# Mutating a nanobody against a Bacillaceae tail tube protein

Target, a tail tube protein from Bacillaceae (possibly a single domain): MAVQTNGLTANSPLHYLMDAGAIYKNLTYDALTGDFTGTLLGATSGGNEFALTQETRVIEVDGAKGQRKGHVVIDSEVPSLTINLKELTASNIALAIAGSEIDTTDTNYDIITSKGKIELTDYLQNIGFVARLSGSSKPVVIVIDNAISLEGLTIATTDKNEAVVPVVFTGHEDETGVAPYKIYFPKMV

Starting nanobody, numbered sequentially along the chain: QVQLVESVGGLVQPGDSLRLSCAASGPDFDRYDMAWFRQVPGKEREFVSHIDVNGFRGYADSVEGRFTISRDSAKRTVYLQMNTLAPEDTAAYYCAAALADYSFKFYVEDYDSWGQGTLVTVSS

Modelled complex:
């Protein structure tokens, strides 16, 4: 049996993930059952993309005459998930605008405004892409931790009967310093 | 085709809990993805929660943290535990089923079999 690892490189799209699947937030994994639970963020159209940008640095070593195997370190890792949400809702608009809030008290309108700042509570605990894998009883799950949209909101309309909210979520380390992503690839049983 | 029968709903107060059940008849219960939807009169039926054959559980944002879906293969039953109910949860609740495949199912058109619905009313 060959174990396939999905090694992710900076700026590399995942070949198998971005045409189908679903986007969930607040994903939790139960290691005892092997099950995930999540909150549906919404259906997406095609073109979803996971990207991992790594910054690396070569360690200089006295007496070395060039780059040597094992002398490259990772300085940073920044995961991002680009999604195209199919629904134009107050919730989706607010997710796209970092530091926004929704006032629901008005009888006729949900009112989305800027707080003028980004607070810790504005980060999603996580967001993930969940896809079923042929031949497996478990899904493939890519999770980005402490996620927030930092690239702003563009609302575009077309003559087609479809509104799309494109959002780029960027993952962030917390105080533990652990890289803010995980990829769950199911084992062959 | 599987047949689905929801439990009787009820009239409750804000903050109360209620558990709905959906009994499935027919063979191969473990091959179905199951879901709950709800409908307020005059509005479209909306997704509440789903549980797939592999145990993945998904929730609509409006119910996350308050509702829990589960299934019992021995009893051929899916449950919806509804906690901290509010007036906006007032709706007819429907159980739905579709044979599992490689898709995730959260739209009405994704499901082939439906219960007749059960009314849950949370007083205002």
């Amino acid at each position: 049996m060959a174990v396939q690892t999905n090694g992710l490189t900076a700026n590399s799209p995942l070949h198998y993930l971005m045409d189908a699947g679903a986007i969930y937030k607040n994903l939790t994994y139960d290691a005892l059952t092997g099950d995930f639970t999540g909150t549906l963020l919404g259906a997406t159209s095609g073109g979803n993309e996971f990207a991992l940008t790594q910054e690396t640095r070569v360690i200089e070593v006295d007496g070395a005459k060039g780059q040597r195997k094992g002398h490259v370190v990772i300085d940073s890792e920044v995961p991002s998930l680009t999604i195209n949400l199919k629904e134009l809702t107050a919730s989706n608009i607010a997710l796209a605008i970092a530091g926004s809030e929704i006032d629901t008290t008005d009888t006729n309108y949900d009112i989305i405004t800027s707080k003028g700042k980004i607070e810790l509570t504005d980060y999603l605990q996580n967001i993930g892409f969940v896809a079923r894998l042929s031949g497996s009883s478990k899904p493939v799950v890519i999770v980005i931790d402490n996620a927030i949209s930092l690239e702003g909101l563009t609302i575009a309309t077309t003559d087609k009967n479809e509104a799309v909210v494109p959002v780029v979520f960027t993952g962030h380390e917390d105080e533990t310093g652990v890289a803010p992503y995980k990829i769950y690839f199911p084992k062959m049983v | 085709q599987v047949q689905l029968v929801e439990s009787v709903g009820g009239l409750v107060q804000p903050g109360d809990s209620l558990r709905l059940s959906c009994a499935a008849s027919g063979p191969d219960f473990d091959r179905y993805d199951m879901a709950w939807f709800r409908q307020v009169p005059g509005k479209e039926r909306e997704f509440v929660s789903h549980i797939d054959v592999n145990g993945f559980r998904g929730y609509a944002d409006s119910v996350e943290g308050r509702f829990t879906i589960s299934r019992d293969s021995a009893k051929r039953t899916v449950y919806l535990q509804m906690n901290t109910l509010a007036p906006e949860d007032t709706a007819a609740y429907y159980c739905a089923a579709a044979l599992a495949d490689y898709s995730f199912k959260f739209y009405v058109e994704d499901y082939d079999s439906w219960g007749q619905g059960t009314l849950v009313t949370v007083s205002s």

All structures and effects described here are computed predictions, unverified by experiment.

1. Q: What does G58Y, in the binder's CDR2, do to the starting design?

A: It is predicted to be severely damaging. Gly58 only grazes the target's Tyr24 and Gly38, yet with tyrosine here the model finds no reliable binding arrangement. The binder's neighboring Arg57 and Tyr59 hydrogen-bond to the target backbone to backbone, which probably leaves little room for a ring between the chains.

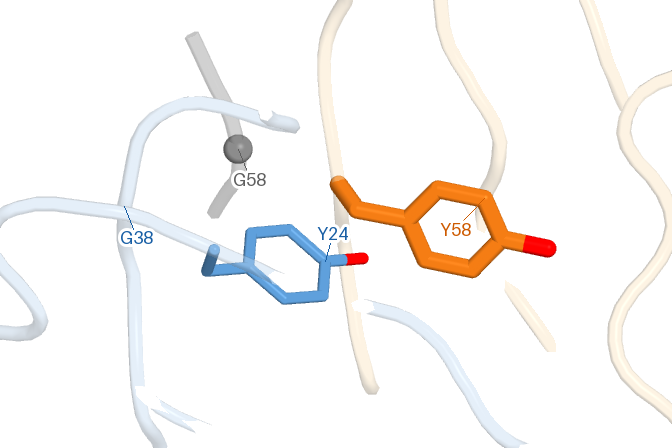
G58Y beside the target's Tyr24 and Gly38, with the old side chain in gray, the new one in orange and target residues in blue. Dashes in these pictures mark polar contacts in a single prediction; the discussion ignores those that don't recur across predictions.

2. Q: How does F56G, also in CDR2, fare?

A: This variant is far less likely to bind, by the model. Phe56 rests against the target's Tyr24, Leu27, Phe36 and Val130, a hydrophobic patch, and the glycine variant cannot be placed with confidence. Losing the side chain presumably leaves that patch uncovered.

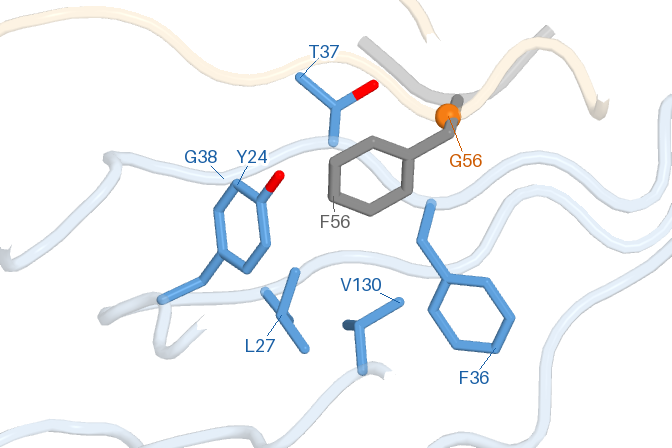
F56G with the target's Tyr24, Leu27, Phe36 and Val130.

3. Q: What follows from Y102R in CDR3?

A: It is predicted to be tolerated, with no real gain. Tyr102 packs against the target's Arg132 and Ser134 and hydrogen-bonds to the latter, while arginine only brushes residues 132 to 134. The binder's Lys105 also ceases to sit near the like-charged Arg132, which may offset the lost contacts.

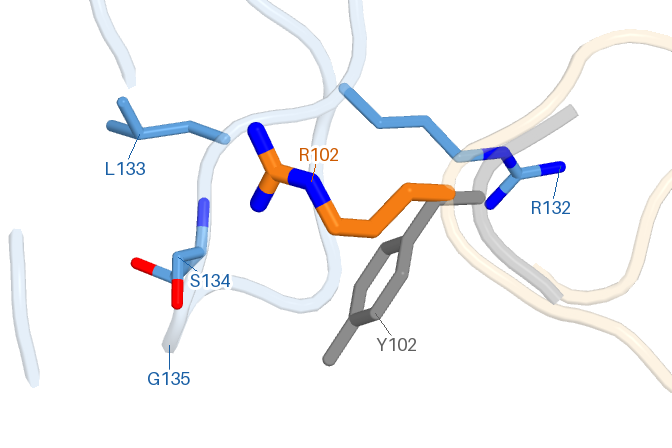
Y102R with the target's Arg132, Leu133 and Ser134.

4. Q: Does Y111F, later in CDR3, change the prediction?

A: It performs about like the current lead in silico. Neither ring makes a lasting contact with the target, so the hydroxyl seems dispensable. A new backbone hydrogen bond between the binder's Asn54 and the target's Lys138 brings no evident benefit.

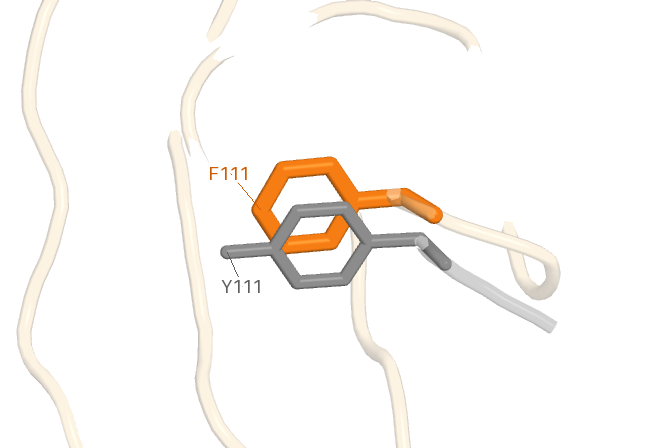
Y111F, with no target residue close enough to be drawn.

5. Q: What is the effect of G58A in CDR2?

A: It is predicted to destabilize the complex greatly. Alanine packs on the target's Tyr24, which glycine scarcely touches, but the binder loses the His50 hydrogen bond to Tyr24, the Asp33 salt bridge to Arg132 and the Asn54 contact with Ser137. Even a methyl group appears to push the surfaces out of alignment.

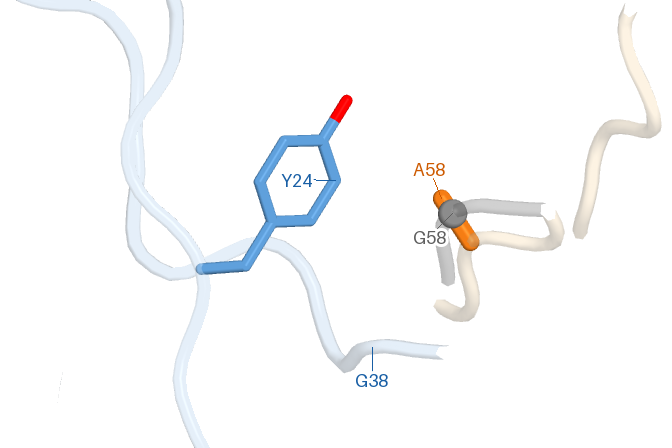
G58A with the target's Tyr24 and Gly38.

6. Q: How does D52V in CDR2 compare with the current lead?

A: The mutation is predicted to be tolerated. Asp52 packs on the target's Arg132 and forms a salt bridge with it, whereas valine hardly reaches it. The binder's Asn54 gains packing on Pro139, while Tyr102 loses its hydrogen bond to Ser134 and Phe106 its contact with Ala22. The salt bridge may be expendable because the binder's Asp33 still pairs with Arg132.

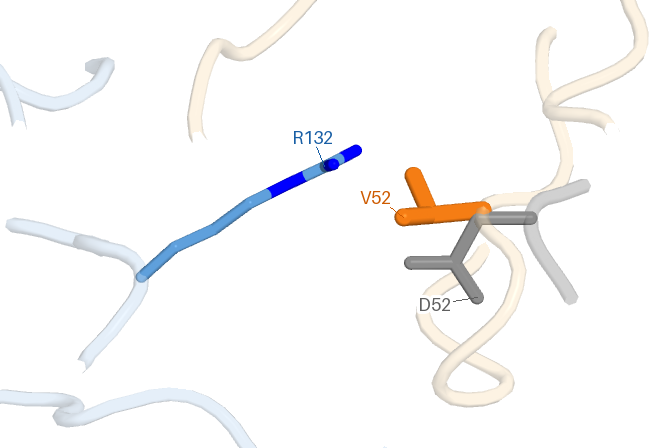
D52V with the target's Arg132.

7. Q: What happens with D101V in CDR3?

A: The variant underperforms in silico. Both residues make a backbone hydrogen bond with the target's Arg132, so the local contacts do not explain the drop. Elsewhere, the binder's Arg57 and Tyr102 lose hydrogen bonds to Thr37 and Ser134, hinting at an indirect effect on loop shape.

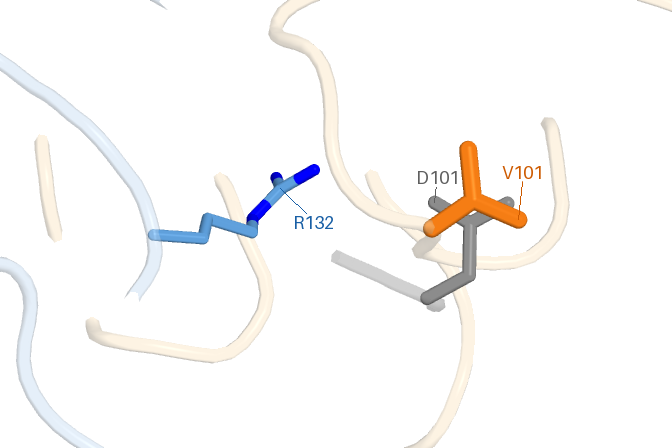
D101V with the target's Arg132.

8. Q: What does the model make of G58L in CDR2?

A: The variant underperforms badly in silico. Glycine's faint contact with the target's Tyr24 and Gly38 gives way to a complex with no trustworthy arrangement. Small, branched and aromatic side chains are all very costly here, suggesting a need for glycine's size or its backbone freedom.

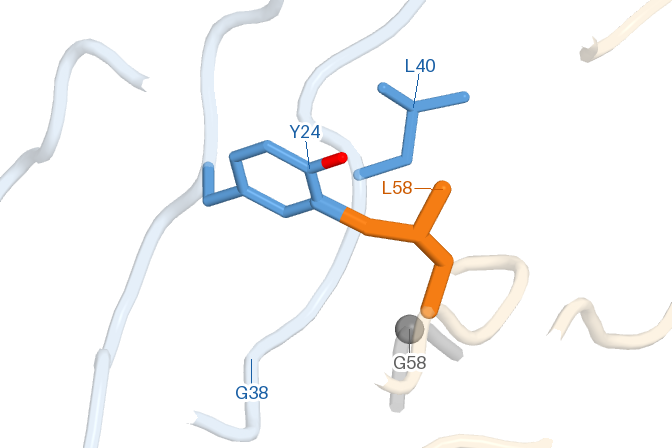
G58L with the target's Tyr24, Gly38 and Leu40.

9. Q: What does reversing a CDR2 charge with D52R do?

A: It makes the design less likely to bind, by the model. Arginine gives up aspartate's pairing with the target's Arg132 and just grazes Tyr24. The binder's Asp33 and Asp101 also lose their bonds to Arg132, and Asn54 leaves Ser137. New contacts from the binder's Gly55 to Phe36, Phe56 to Val141 and Arg57 to Asp35 do not compensate. Since valine is tolerated, the likely problem is the added positive charge or bulk beside Arg132.

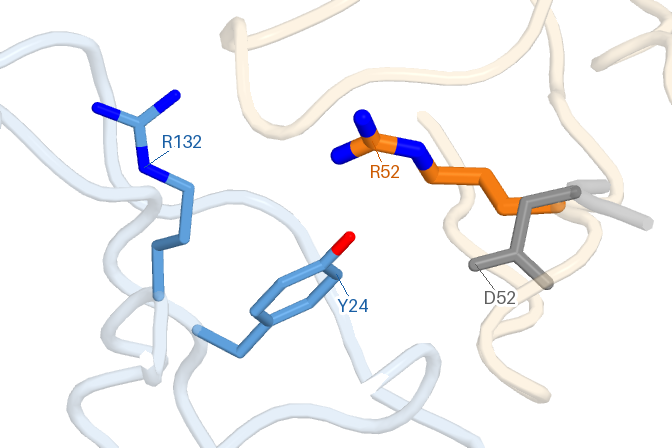
D52R with the target's Tyr24 and Arg132.

10. Q: How does the CDR2 charge reversal R57E fare?

A: It is predicted to be damaging. Glutamate keeps the backbone hydrogen bonds to the target's Phe36 and Gly38, but only packs against Thr37, to which arginine hydrogen-bonds. The binder's Tyr102 also loses its hydrogen bond to Ser134. Repulsion from the target's nearby Asp35 may contribute.

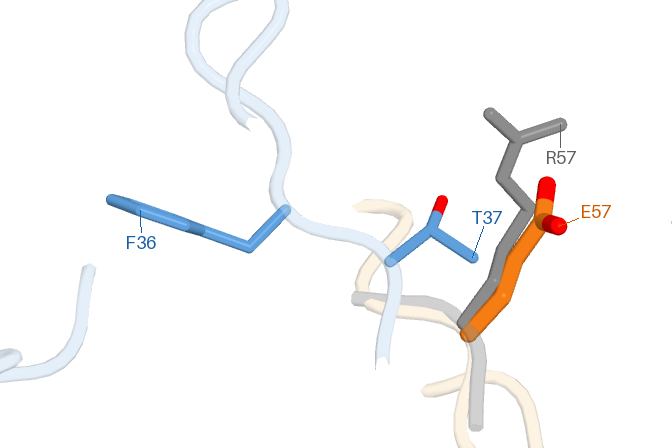
R57E with the target's Phe36 and Thr37.

11. Q: What is the result of N54F in CDR2?

A: It is predicted to be advantageous, and this variant becomes the current lead. Asn54 packs only on the target's Ser137, while phenylalanine reaches Arg132 as well. Aromatic rings pack well against arginine's flat, charged end and its aliphatic stem, a plausible source of the gain.

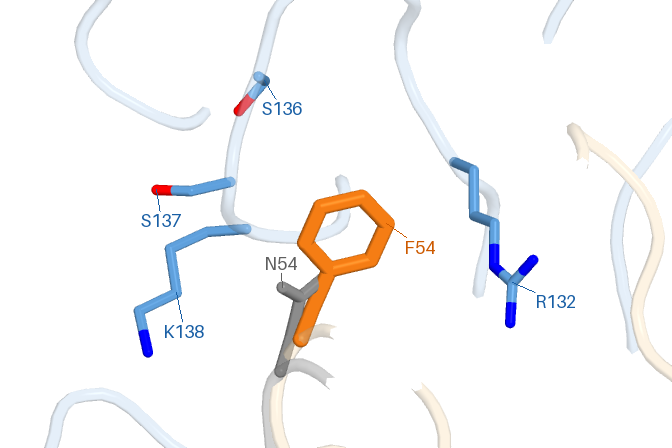
N54F with the target's Arg132, Ser136, Ser137 and Lys138.

12. Q: With Phe54 carried forward, what does F104P in CDR3 do?

A: It is predicted to destabilize the complex. Phe104 spans the target's Gly21, Ala22, Val130, Ala131 and Arg132, of which proline keeps only Ala22. The binder's Asp52 loses its salt bridge to Arg132, Tyr102 shifts from Ser134 to Ser137, and Phe54 picks up Lys138. Proline is probably too small to cover this surface and may also distort the loop.

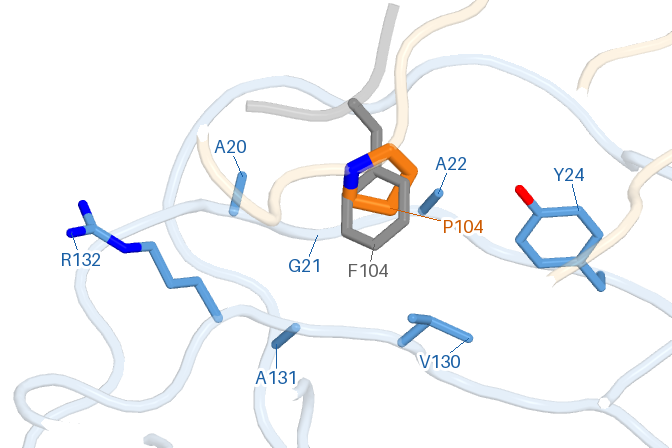
F104P with the target's Gly21, Ala22, Val130, Ala131 and Arg132.

13. Q: How does D33W in CDR1 affect the design?

A: The variant is less likely to bind, by the model. Asp33 forms a salt bridge with the target's Arg132, which tryptophan scarcely contacts. The lost charge pairing is a likely cause, although the ring's bulk could also matter.

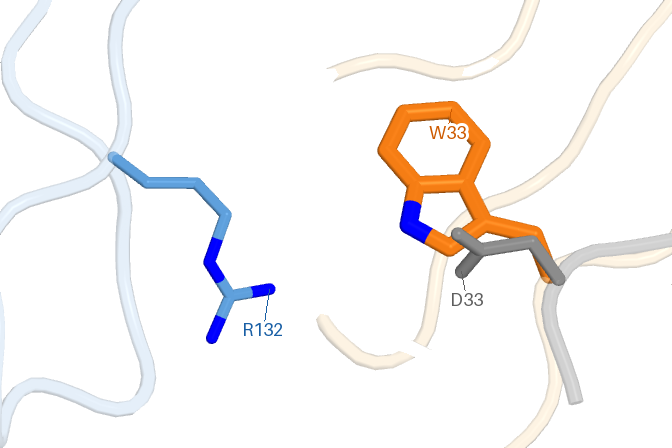
D33W with the target's Arg132.

14. Q: What comes of Y102K in CDR3?

A: It is predicted to be neutral. In the current lead, Tyr102 packs on the target's Ser134, and lysine trades this for a glancing contact with Arg132. Together with the arginine variant, this suggests that the tyrosine's contacts contribute little.

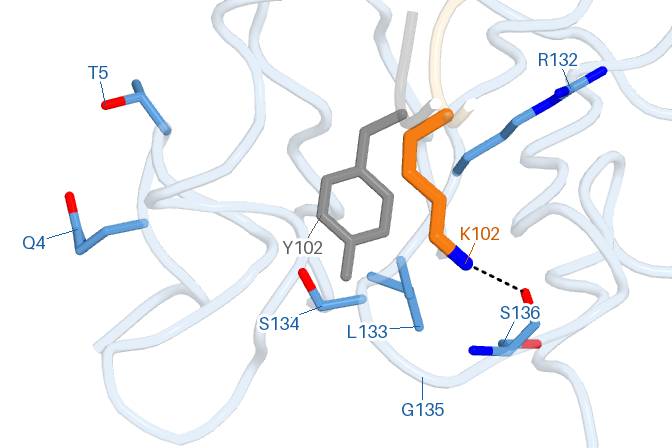
Y102K with the target's Arg132, Leu133 and Ser134.

15. Q: What does enlarging the CDR2 ring with F54W do?

A: The variant matches the current lead in silico, so Phe54 stays. Tryptophan swaps packing on the target's Arg132 and Ser137 for packing on Pro139 and a hydrogen bond to the Ser137 backbone. The binder's Tyr102 adds a backbone hydrogen bond with Arg132. The two rings seem to use this target loop differently but about equally well.

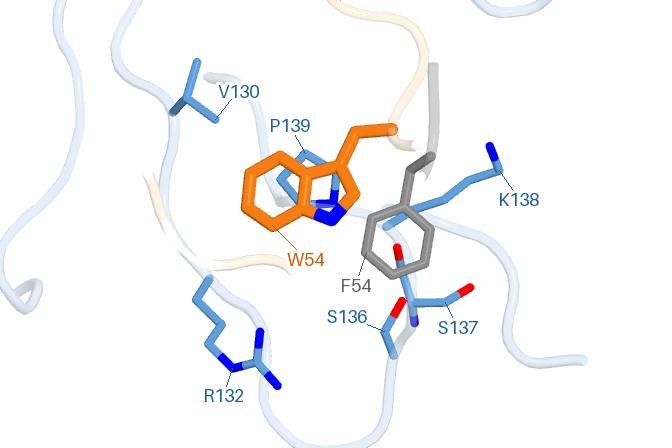
F54W with the target's Arg132, Ser137 and Pro139.

16. Q: How does F56M in CDR2 compare?

A: It outperforms the current lead in silico and replaces it. Methionine keeps phenylalanine's contacts with the target's Tyr24, Leu27, Phe36 and Val130 and adds Thr37. The binder's Gly55 gains a backbone-to-backbone hydrogen bond with Phe36, though Arg57 loses its hydrogen bond to Thr37. A flexible hydrophobic chain may cover the patch while letting the backbones settle closer.

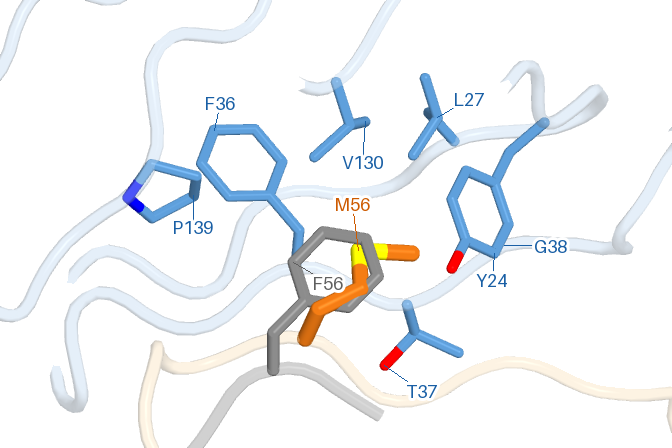
F56M with the target's Tyr24, Leu27, Phe36, Thr37 and Val130.

17. Q: With Phe54 and Met56 in place, what does Y107H in CDR3 do?

A: Predicted binding is essentially unchanged. Tyr107 lightly touches the target's Ala43 and Glu87, and histidine brushes only Ala43. So marginal a position probably has little to lose.

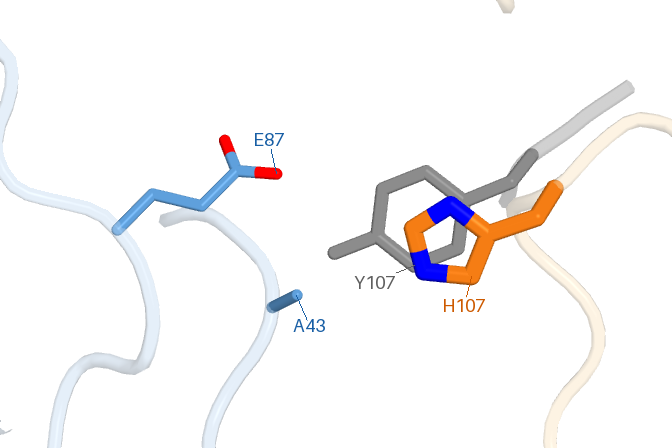
Y107H with the target's Ala43 and Glu87.

18. Q: What is the outcome of G55H in CDR2?

A: It is predicted to be tolerated, and the current lead stands. Histidine keeps glycine's backbone hydrogen bond with the target's Phe36, hydrogen-bonds to Asp35, and packs on Asp35 and Lys138. There is apparently room for a side chain here, but the contacts do not explain why it brings no gain.

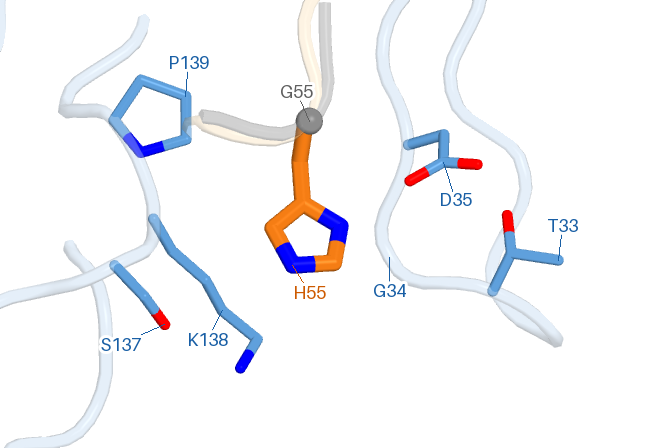
G55H with the target's Asp35 and Lys138.

The best design carries N54F and F56M. It far outperforms the starting nanobody in silico, and its interface is modelled with confidence.

Final sequence: QVQLVESVGGLVQPGDSLRLSCAASGPDFDRYDMAWFRQVPGKEREFVSHIDVFGMRGYADSVEGRFTISRDSAKRTVYLQMNTLAPEDTAAYYCAAALADYSFKFYVEDYDSWGQGTLVTVSS

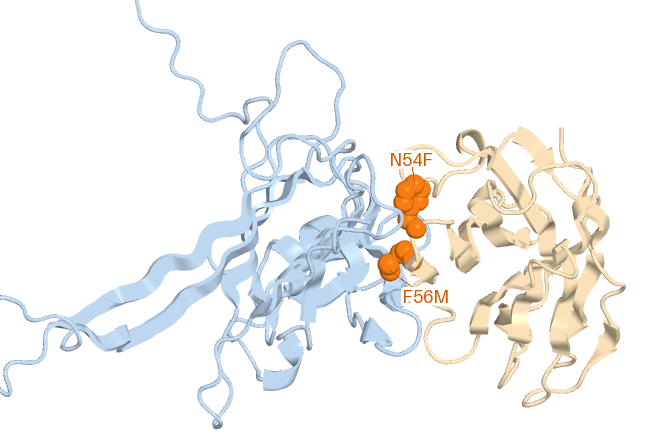
The final complex, with the target in pale blue, the binder in pale orange and the side chains that differ from the start as orange spheres.

For this target, the predictions favor a CDR2 that lies close against the strand around Phe36 to Leu40, held by backbone hydrogen bonds from binder positions 55, 57 and 59. Position 58 should remain glycine. Position 56 needs a hydrophobic side chain for the target's Tyr24, Leu27, Phe36 and Val130, with methionine preferred to phenylalanine. At 57, arginine, which pairs with the target's Asp35 in the final model, is preferred to glutamate.

Around the target's Arg132, the predictions favor aspartate at binder positions 33 and 101, phenylalanine or tryptophan at 54, and the broad hydrophobic ring of Phe104. The binder's Phe47, His50, Asp61 and Phe106 also contact the target but are untested. Positions 55, 102, 107 and 111 accept the mutations tried, and 52 accepts valine. The changes to avoid are any side chain at 58, glycine at 56, arginine at 52, glutamate at 57, tryptophan at 33, valine at 101 and proline at 104.